A glutamate stands out on a strand of this target, a cupin domain-containing protein from Alphaproteobacteria, offering its carboxylate in a site that also includes a helical proline, aspartates and nonpolar patches. The binder is a nanobody of 112 residues. Every structure and binding outcome described here comes from computational prediction, and none from measurement.

Target sequence: MAKVIRVSDKSDIQEAPGLDAVAELGIEYGVLAEMPARGLSFAKGRVPSGGTVPMHAGPGDYALFVTAGSGFLTLYNAEGAETDRLRYAPGDLILFPPNSQHGWINDAETDFEWFGVDIAAG

Starting nanobody: EVQLVESGGGLVQAGGSLRLSCVASGISIEGNKLAWYRQPPGNERDWVATIFYSSTRYADSVKGRFTVSRDNAKNTLYLQMNSLEPEDTATYYCWDRFYNIWGQGTLVTVSS

Modelled complex:
């Protein structure tokens, strides 16, 4: 049966009551839904104003849609040195191939918020 | 090569406790998105708990009674289940979200 999950309203998140702090990354994060048979997980996240997210990566593909805020996506080479900064803005879709080392800089006075889809590596 | 193996299930009286383990091999659980699911007899798999770094989440039906944790050095995910109720009877599975890999499951039976 079809379900409606409001990304902008924490009260409608079926699997979790909202966003939780992920101190290691400096983000807040909440799972909205999962489709294990398809290897898909749907989540939302936030980087508070002035926040930064260190270099990290996941083993699968990740699609991220910016829902609020502007700032920078930071990119890294194999040695862990920052090589680029790409500006993001609301409405941008960002695609991460497997093992894409990246981070975030939210230099704005507002939160950076996104909706994301994890696609399992296998 | 890549496996998740649950253990620790069994028969327990209502009000009792069990700790389930999920040992991963062929992959690292560090920085991974891991979950416990359960399948009651004759029913679909239901989400129980999720762990991602320091973030943990629980289904309302188990909140306050169950605790998910992990030991990265042992590559093992845990589910501590306290104050067990007959409704907790199910086969419990661990799931790695990034790799979409399930364990074989471990049966928990809670008698009244």
């Amino acid at each position: 049966m079809a379900k409606v999950i409001r990304v902008s309203d924490k009260s409608d998140i079926q699997e979790a009551p909202g966003l939780d702090a992920v101190a290691e990354l400096g983000i807040e994060y909440g799972v909205l839904a999962e489709m294990p048979a398809r290897g898909l997980s749907f989540a939302k996240g936030r980087v508070p104003s002035g926040g930064t997210v260190p270099m990290h990566a996941g083993p699968g593909d990740y699609a991220l849609f910016v829902t609020a805020g502007s700032g920078f996506l930071t990119l890294y080479n194999a040695e862990g040195a920052e090589t680029d900064r790409l500006r993001y803005a609301p409405g941008d879709l960002i695609l991460f191939p497997p093992n894409s080392q990246h981070g975030w800089i939210n230099d704005a006075e507002t939160d950076f918020e996104w909706f994301g889809v994890d696609i399992a590596a296998g | 090569e890549v496996q998740l193996v649950e253990s620790g299930g069994g028969l327990v009286q209502a009000g009792g406790s069990l700790r389930l383990s999920c040992v991963a091999s062929g992959i690292s659980i560090e920085g991974n998105k891991l979950a416990w699911y359960r399948q009651p007899p004759g029913n679909e798999r239901d989400w129980v708990a999720t762990i991602f770094y320091s973030s943990t989440r629980y289904a309302d039906s188990v909140k306050g009674r169950f605790t998910v944790s992990r030991d990265n050095a042992k590559n093992t995910l845990y589910l501590q289940m306290n104050s067990l109720e007959p409704e907790d009877t199910a086969t419990y599975y661990c799931w790695d979200r990034f790799y979409n890999i399930w364990g074989q499951g471990t049966l928990v039976t809670v008698s009244s």

Numbering runs sequentially along each chain and follows no antibody scheme. In the starting model that glutamate, target Glu34, meets binder Arg97 of CDR3 and Tyr37 of the framework. CDR2 lies against the target stretch from Asp20 to Tyr29, while Lys33 of CDR1 pairs with target Asp118. Each variant is made from the running best, initially this starting design.

For the variant taking asparagine 100 to glutamine, predicted affinity falls relative to the running best. In CDR3, Asn100 rests against target Gly39 and Ala120. Glutamine keeps the amide but adds a methylene, and the nanobody can no longer be placed with confidence. Side-chain length may matter so close to the target backbone.

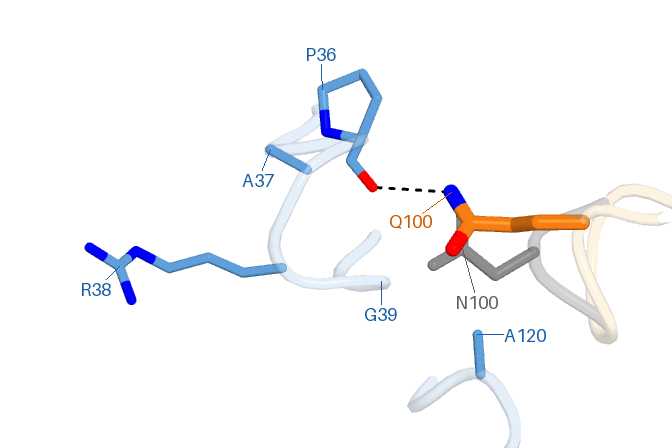
Asparagine 100 to glutamine, with the old side chain in gray, the new one in orange and target residues, including Pro36, Gly39 and Ala120, in blue. Each close-up shows one of several predicted models, with close polar atoms joined by dashes; the text counts only contacts that most of the models share.

Serine 55 to isoleucine draws a computed call of worse. The hydroxyl of Ser55, in CDR2, hydrogen bonds to target Asp20, whereas the variant has no reliable pose. A branched hydrocarbon cannot donate that bond and is probably a poor neighbor for the carboxylate.

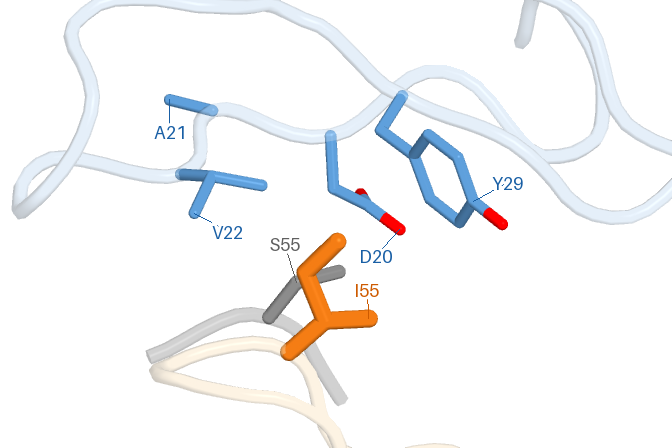
Serine 55 to isoleucine, beside target Asp20, Ala21, Val22 and Tyr29.

With tyrosine 53 to histidine, modelled binding suffers. The ring of Tyr53, in CDR2, lies across target Val22, Glu24 and Leu25. No convincing complex emerges with histidine, whose smaller, more polar ring presumably covers this largely nonpolar patch less well.

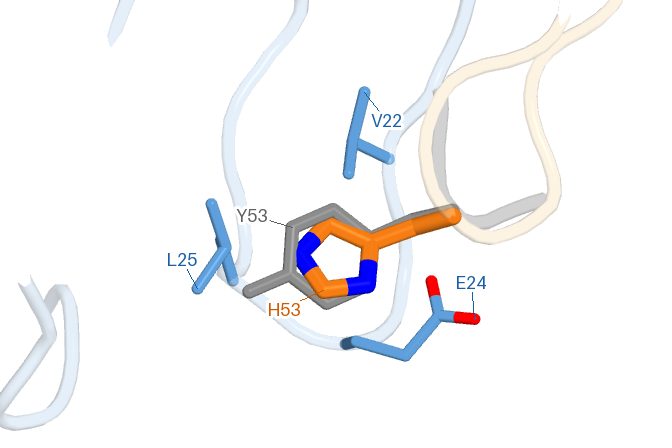
Tyrosine 53 to histidine, laid onto the earlier design's pose, with target Val22, Glu24 and Leu25.

Changing asparagine 100 to isoleucine is expected to reduce affinity. The fit of Asn100 against target Gly39 and Ala120 gives way to an uncertain placement. Since both a longer amide and a branched hydrocarbon fare worse, the position seems to prefer a side chain that is both compact and polar.

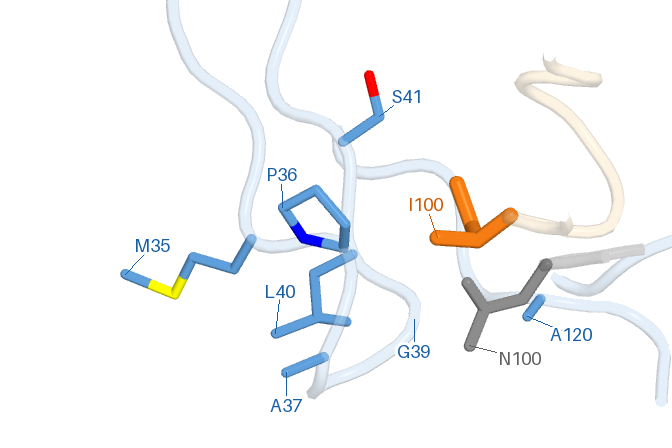
Asparagine 100 to isoleucine, among target residues including Pro36, Gly39, Leu40 and Ala120.

What serine 54 to aspartate produces is weaker predicted binding. Ser54, in CDR2, hydrogen bonds to target Glu24 through both backbone and side chain. Aspartate would set one negative charge beside another, a plausible liability, although the variant's pose is too doubtful to separate charge from size.

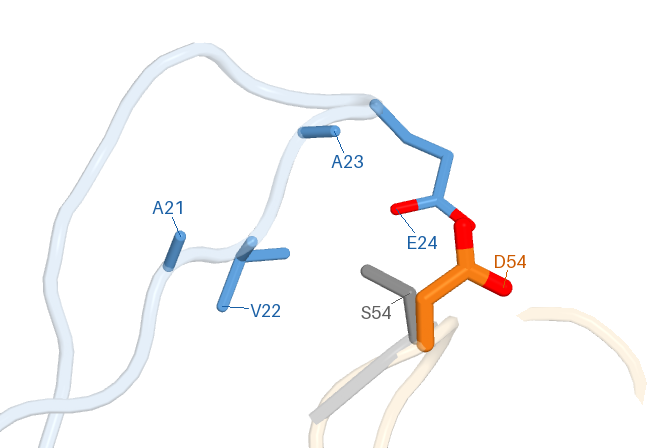
Serine 54 to aspartate, laid onto the earlier design's pose, with target Ala21 through Glu24.

For serine 54 to histidine, the computed verdict is unfavorable. The bonds to target Glu24 have no dependable replacement, because the complex is again poorly defined. Histidine carries no negative charge, so repulsion cannot explain both results at this position; limited room or a need for the hydroxyl could.

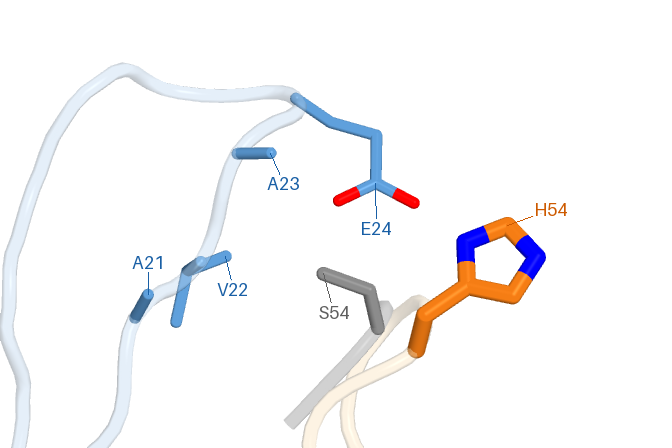
Serine 54 to histidine, near target Ala21, Val22, Ala23 and Glu24.

For the arginine 97 to methionine variant, predicted affinity rises. Arg97 forms a salt bridge with target Glu34 and a hydrogen bond to Ser41. Methionine gives these up and settles against target Leu40, Ser41, Asp118, Ile119 and Ala120. Binder Lys33 meanwhile gains a hydrogen bond to target Ser41, and binder Phe98 comes against target Asp118. A flexible nonpolar chain fitted along these strands appears to be worth more than an ion pair that is costly to desolvate. This variant becomes the running best.

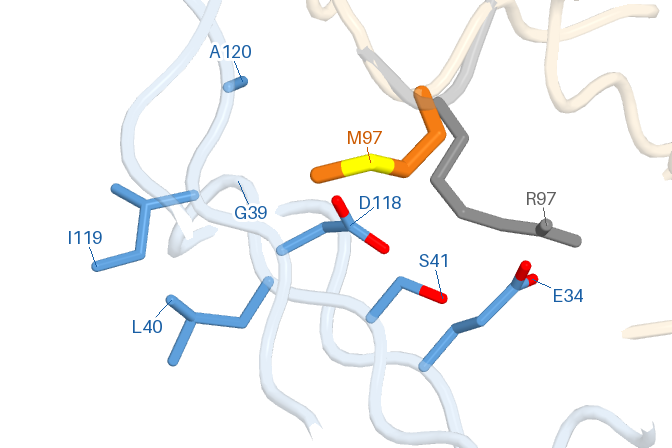
Arginine 97 to methionine, with target Glu34, Gly39 through Ser41 and Asp118 through Ala120.

Lysine 33 to arginine draws a computed call of little difference. Lys33 now hydrogen bonds to target Tyr29 and Ser41, leans on Tyr29 and Val31, and pairs with Asp118. Arginine keeps all this and adds a salt bridge to target Glu34, but binder Met97 loses touch with target Leu40, Ile119 and Ala120. Gain and loss may cancel, and the mutation is not kept.

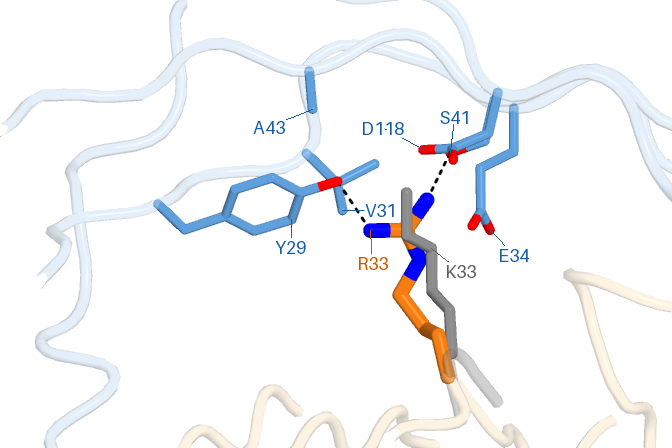
Lysine 33 to arginine, among target residues including Tyr29, Glu34, Ser41 and Asp118.

With isoleucine 29 to valine, modelled binding improves. This binder position lies in CDR1, and neither side chain keeps steady contact with the target, so the contacts do not explain the gain. Trimming one carbon might alter how the loop settles. Val29 joins Met97 in the running best.

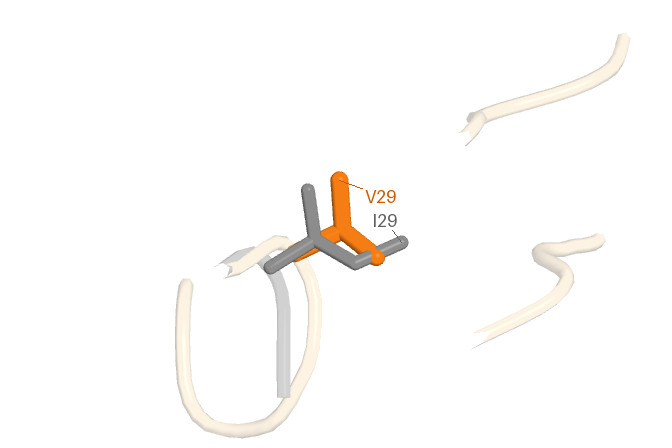
Isoleucine 29 to valine, with no target residue near enough to be drawn.

Changing threonine 56 to isoleucine is expected to leave affinity about the same. Thr56, in CDR2, hydrogen bonds to target Asp20 through its backbone, while isoleucine only grazes that residue. Both side chains are beta-branched, and neither the hydroxyl nor that bond seems to contribute much. Threonine stays.

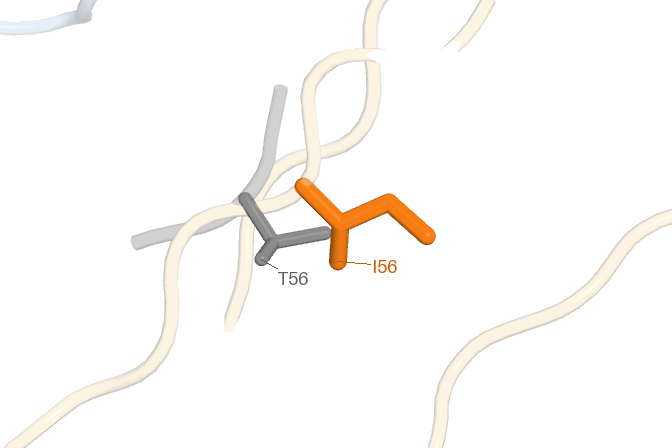
Threonine 56 to isoleucine, with no target residue within drawing range.

What lysine 33 to serine produces is much weaker predicted binding. Lysine reaches target Tyr29, Val31, Ser41 and Asp118; with serine, no trustworthy arrangement of the two proteins is found. The mutation removes length and charge together, and the hydroxyl probably falls well short of lysine's polar partners.

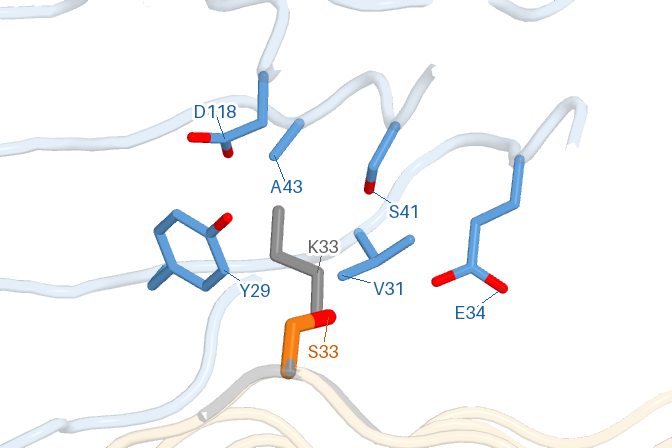
Lysine 33 to serine, laid onto the earlier design's pose, with target residues including Tyr29, Val31, Ser41 and Asp118.

For the lysine 33 to glutamine variant, predicted affinity rises. Glutamine surrenders the salt bridge to target Asp118 and the contacts with Tyr29 and Val31, but keeps a hydrogen bond to Ser41 and adds one to Glu34. Binder Met97 also extends its packing to target Gly39. Positive charge is evidently dispensable here. Taken with arginine and serine, the result suggests a need for a polar group that reaches the target without disturbing Met97. Gln33 is carried forward.

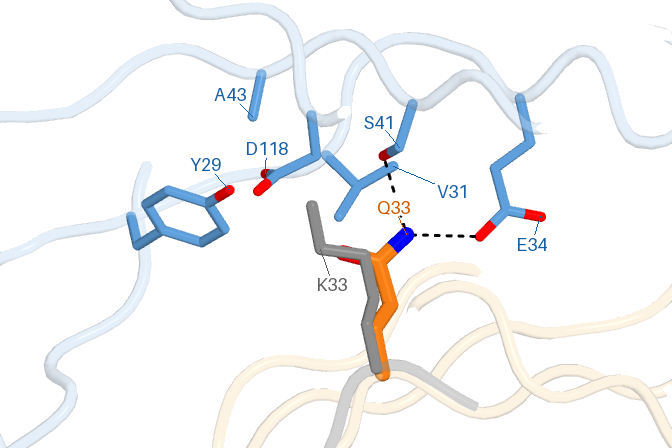
Lysine 33 to glutamine, facing target residues including Tyr29, Glu34, Ser41 and Asp118.

Arginine 57 to methionine draws a computed call of far worse. In the running best, Arg57 of CDR2 forms a salt bridge with target Asp20, hydrogen bonds to the backbone of Gly18 and Val31, and lies over Gly30. Methionine merely rests on Val31. Binder Phe52 and Tyr53 also lose target Leu25, and binder Met97 loses target Gly39. A thioether cannot replace the guanidinium's charge or donors, which seem to help seat the wider interface.

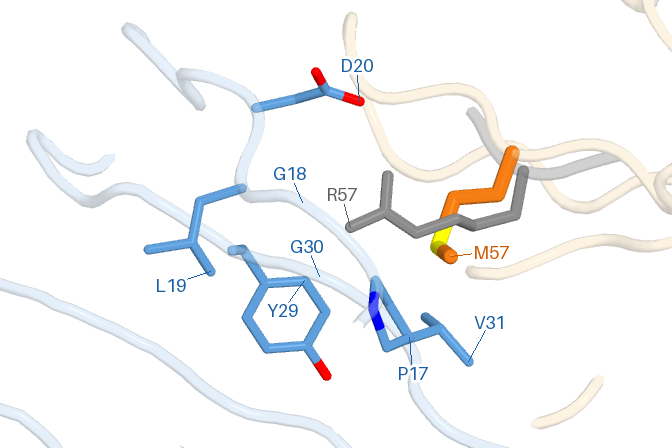
Arginine 57 to methionine, with target Pro17 through Asp20 and Tyr29 through Val31.

With threonine 56 to isoleucine, now made in the design carrying Gln33, modelled binding is essentially unaffected. Either residue only brushes target Asp20. Neighboring binder Arg57 loses its contact with target Gly30 and its bond to the Val31 backbone, at no evident cost. The running best is unchanged.

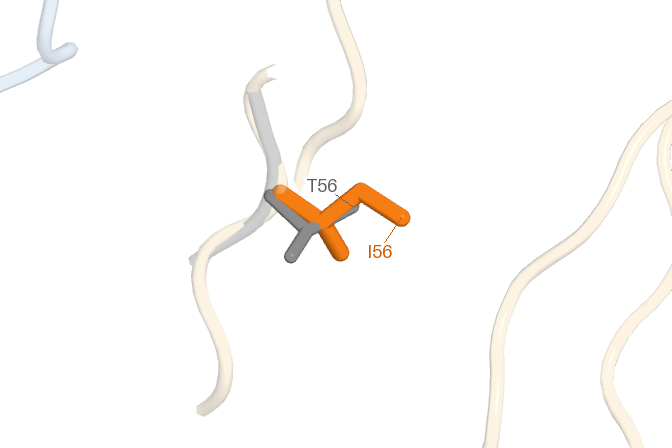
Threonine 56 to isoleucine in the Gln33 design, with no target residue close enough to show.

Changing serine 54 to leucine is expected to reduce affinity sharply. By this stage Ser54 hydrogen bonds to the backbone of target Ala21. Leucine's side chain cannot do so, and the variant finds no well-defined position on the target. Acidic, aromatic and aliphatic replacements all lose ground, which points to a need for serine's small size, its hydroxyl or both.

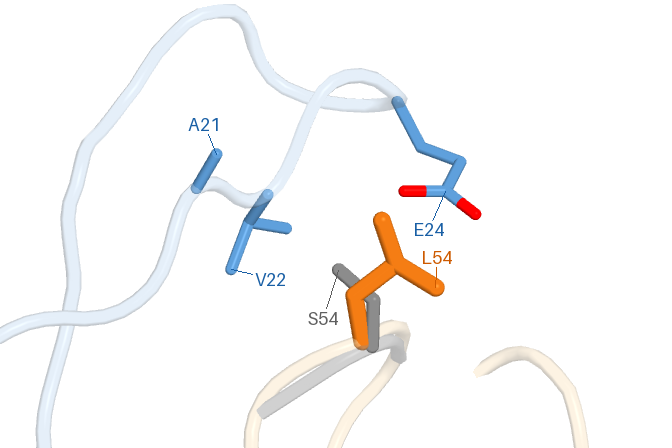
Serine 54 to leucine, laid onto the earlier design's pose, with target Ala21, Val22 and Glu24.

For asparagine 32 to serine, the computed verdict is neutral. Although this CDR1 position adjoins binder Gln33, neither residue holds a lasting contact with the target. Exchanging small polar groups there plausibly changes little, and asparagine is retained.

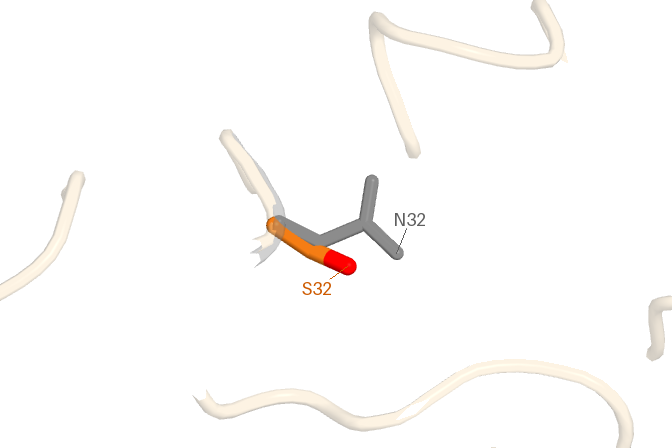
Asparagine 32 to serine, with no target residue near enough to appear.

For the arginine 57 to tyrosine variant, predicted affinity falls steeply. Arginine ties target Asp20 to the backbone of Gly18 and Val31, whereas the tyrosine variant cannot be positioned reliably. A rigid, neutral ring with a lone hydroxyl presumably cannot serve these scattered acceptors. As with methionine, bulk appears to be no substitute for the guanidinium.

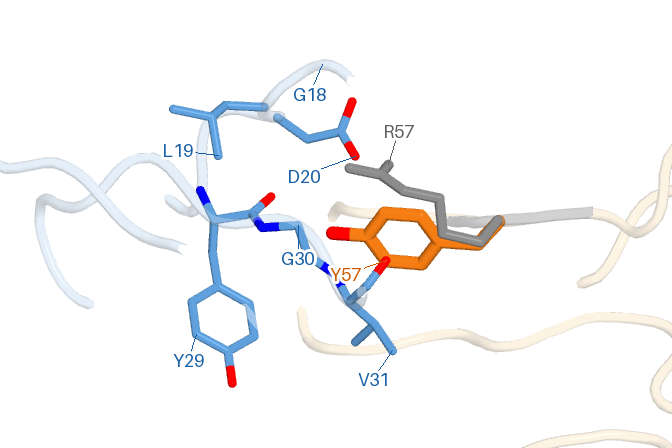
Arginine 57 to tyrosine, laid onto the earlier design's pose, with target Gly18 through Asp20 and Tyr29 through Val31.

The best design overall combines isoleucine 29 to valine, lysine 33 to glutamine and arginine 97 to methionine. It is predicted to bind far better than the starting nanobody, and its interface is modelled with confidence.

Final nanobody: EVQLVESGGGLVQAGGSLRLSCVASGISVEGNQLAWYRQPPGNERDWVATIFYSSTRYADSVKGRFTVSRDNAKNTLYLQMNSLEPEDTATYYCWDMFYNIWGQGTLVTVSS

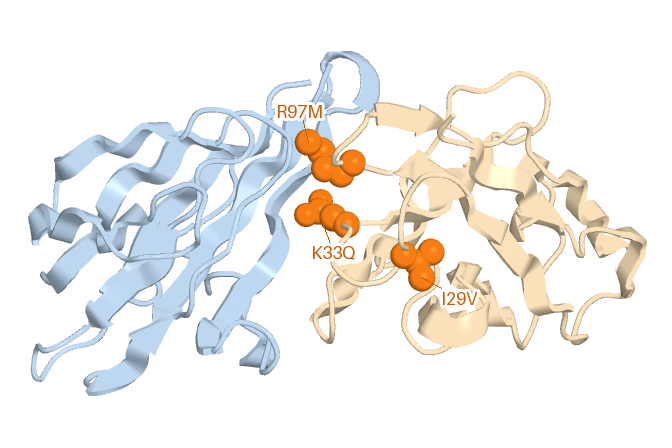
The whole final complex, with the target in pale blue, the binder in pale orange and the side chains that differ from the start as orange spheres.

Against this target, the predictions favor a CDR2 with a charged anchor, small hydroxyls and aromatic cover. Binder Arg57 engages target Asp20 and nearby backbone, while binder Ser54 bonds to target Ala21 and binder Ser55 to target Asp20 and Tyr29. The rings of binder Phe52 and Tyr53 together cover target Val22, Leu25 and Tyr29.

Around target Glu34, Ser41 and Asp118, the predictions favor neutral partners despite the acidic surface: glutamine at binder position 33 for hydrogen bonding and methionine at 97 for packing. A compact asparagine at 100 suits target Pro36 and Gly39, and valine at binder position 29 helps without a steady contact. Other contacts are present in the model but untested by mutation. Binder Tyr37 and Thr50 bond to target Glu34, binder Tyr37, Trp95 and Trp102 surround target Pro36, and binder Phe98 and Tyr99 meet target Pro59 and Ala121.

The changes tried at binder positions 32 and 56 offer no predicted gain, nor does arginine at 33. The predictions argue most strongly against replacing Arg57, shortening position 33 to serine or putting leucine at 54. They also disfavor the other enlargements tried at 54, 55 and 100, and a smaller, more polar ring at 53.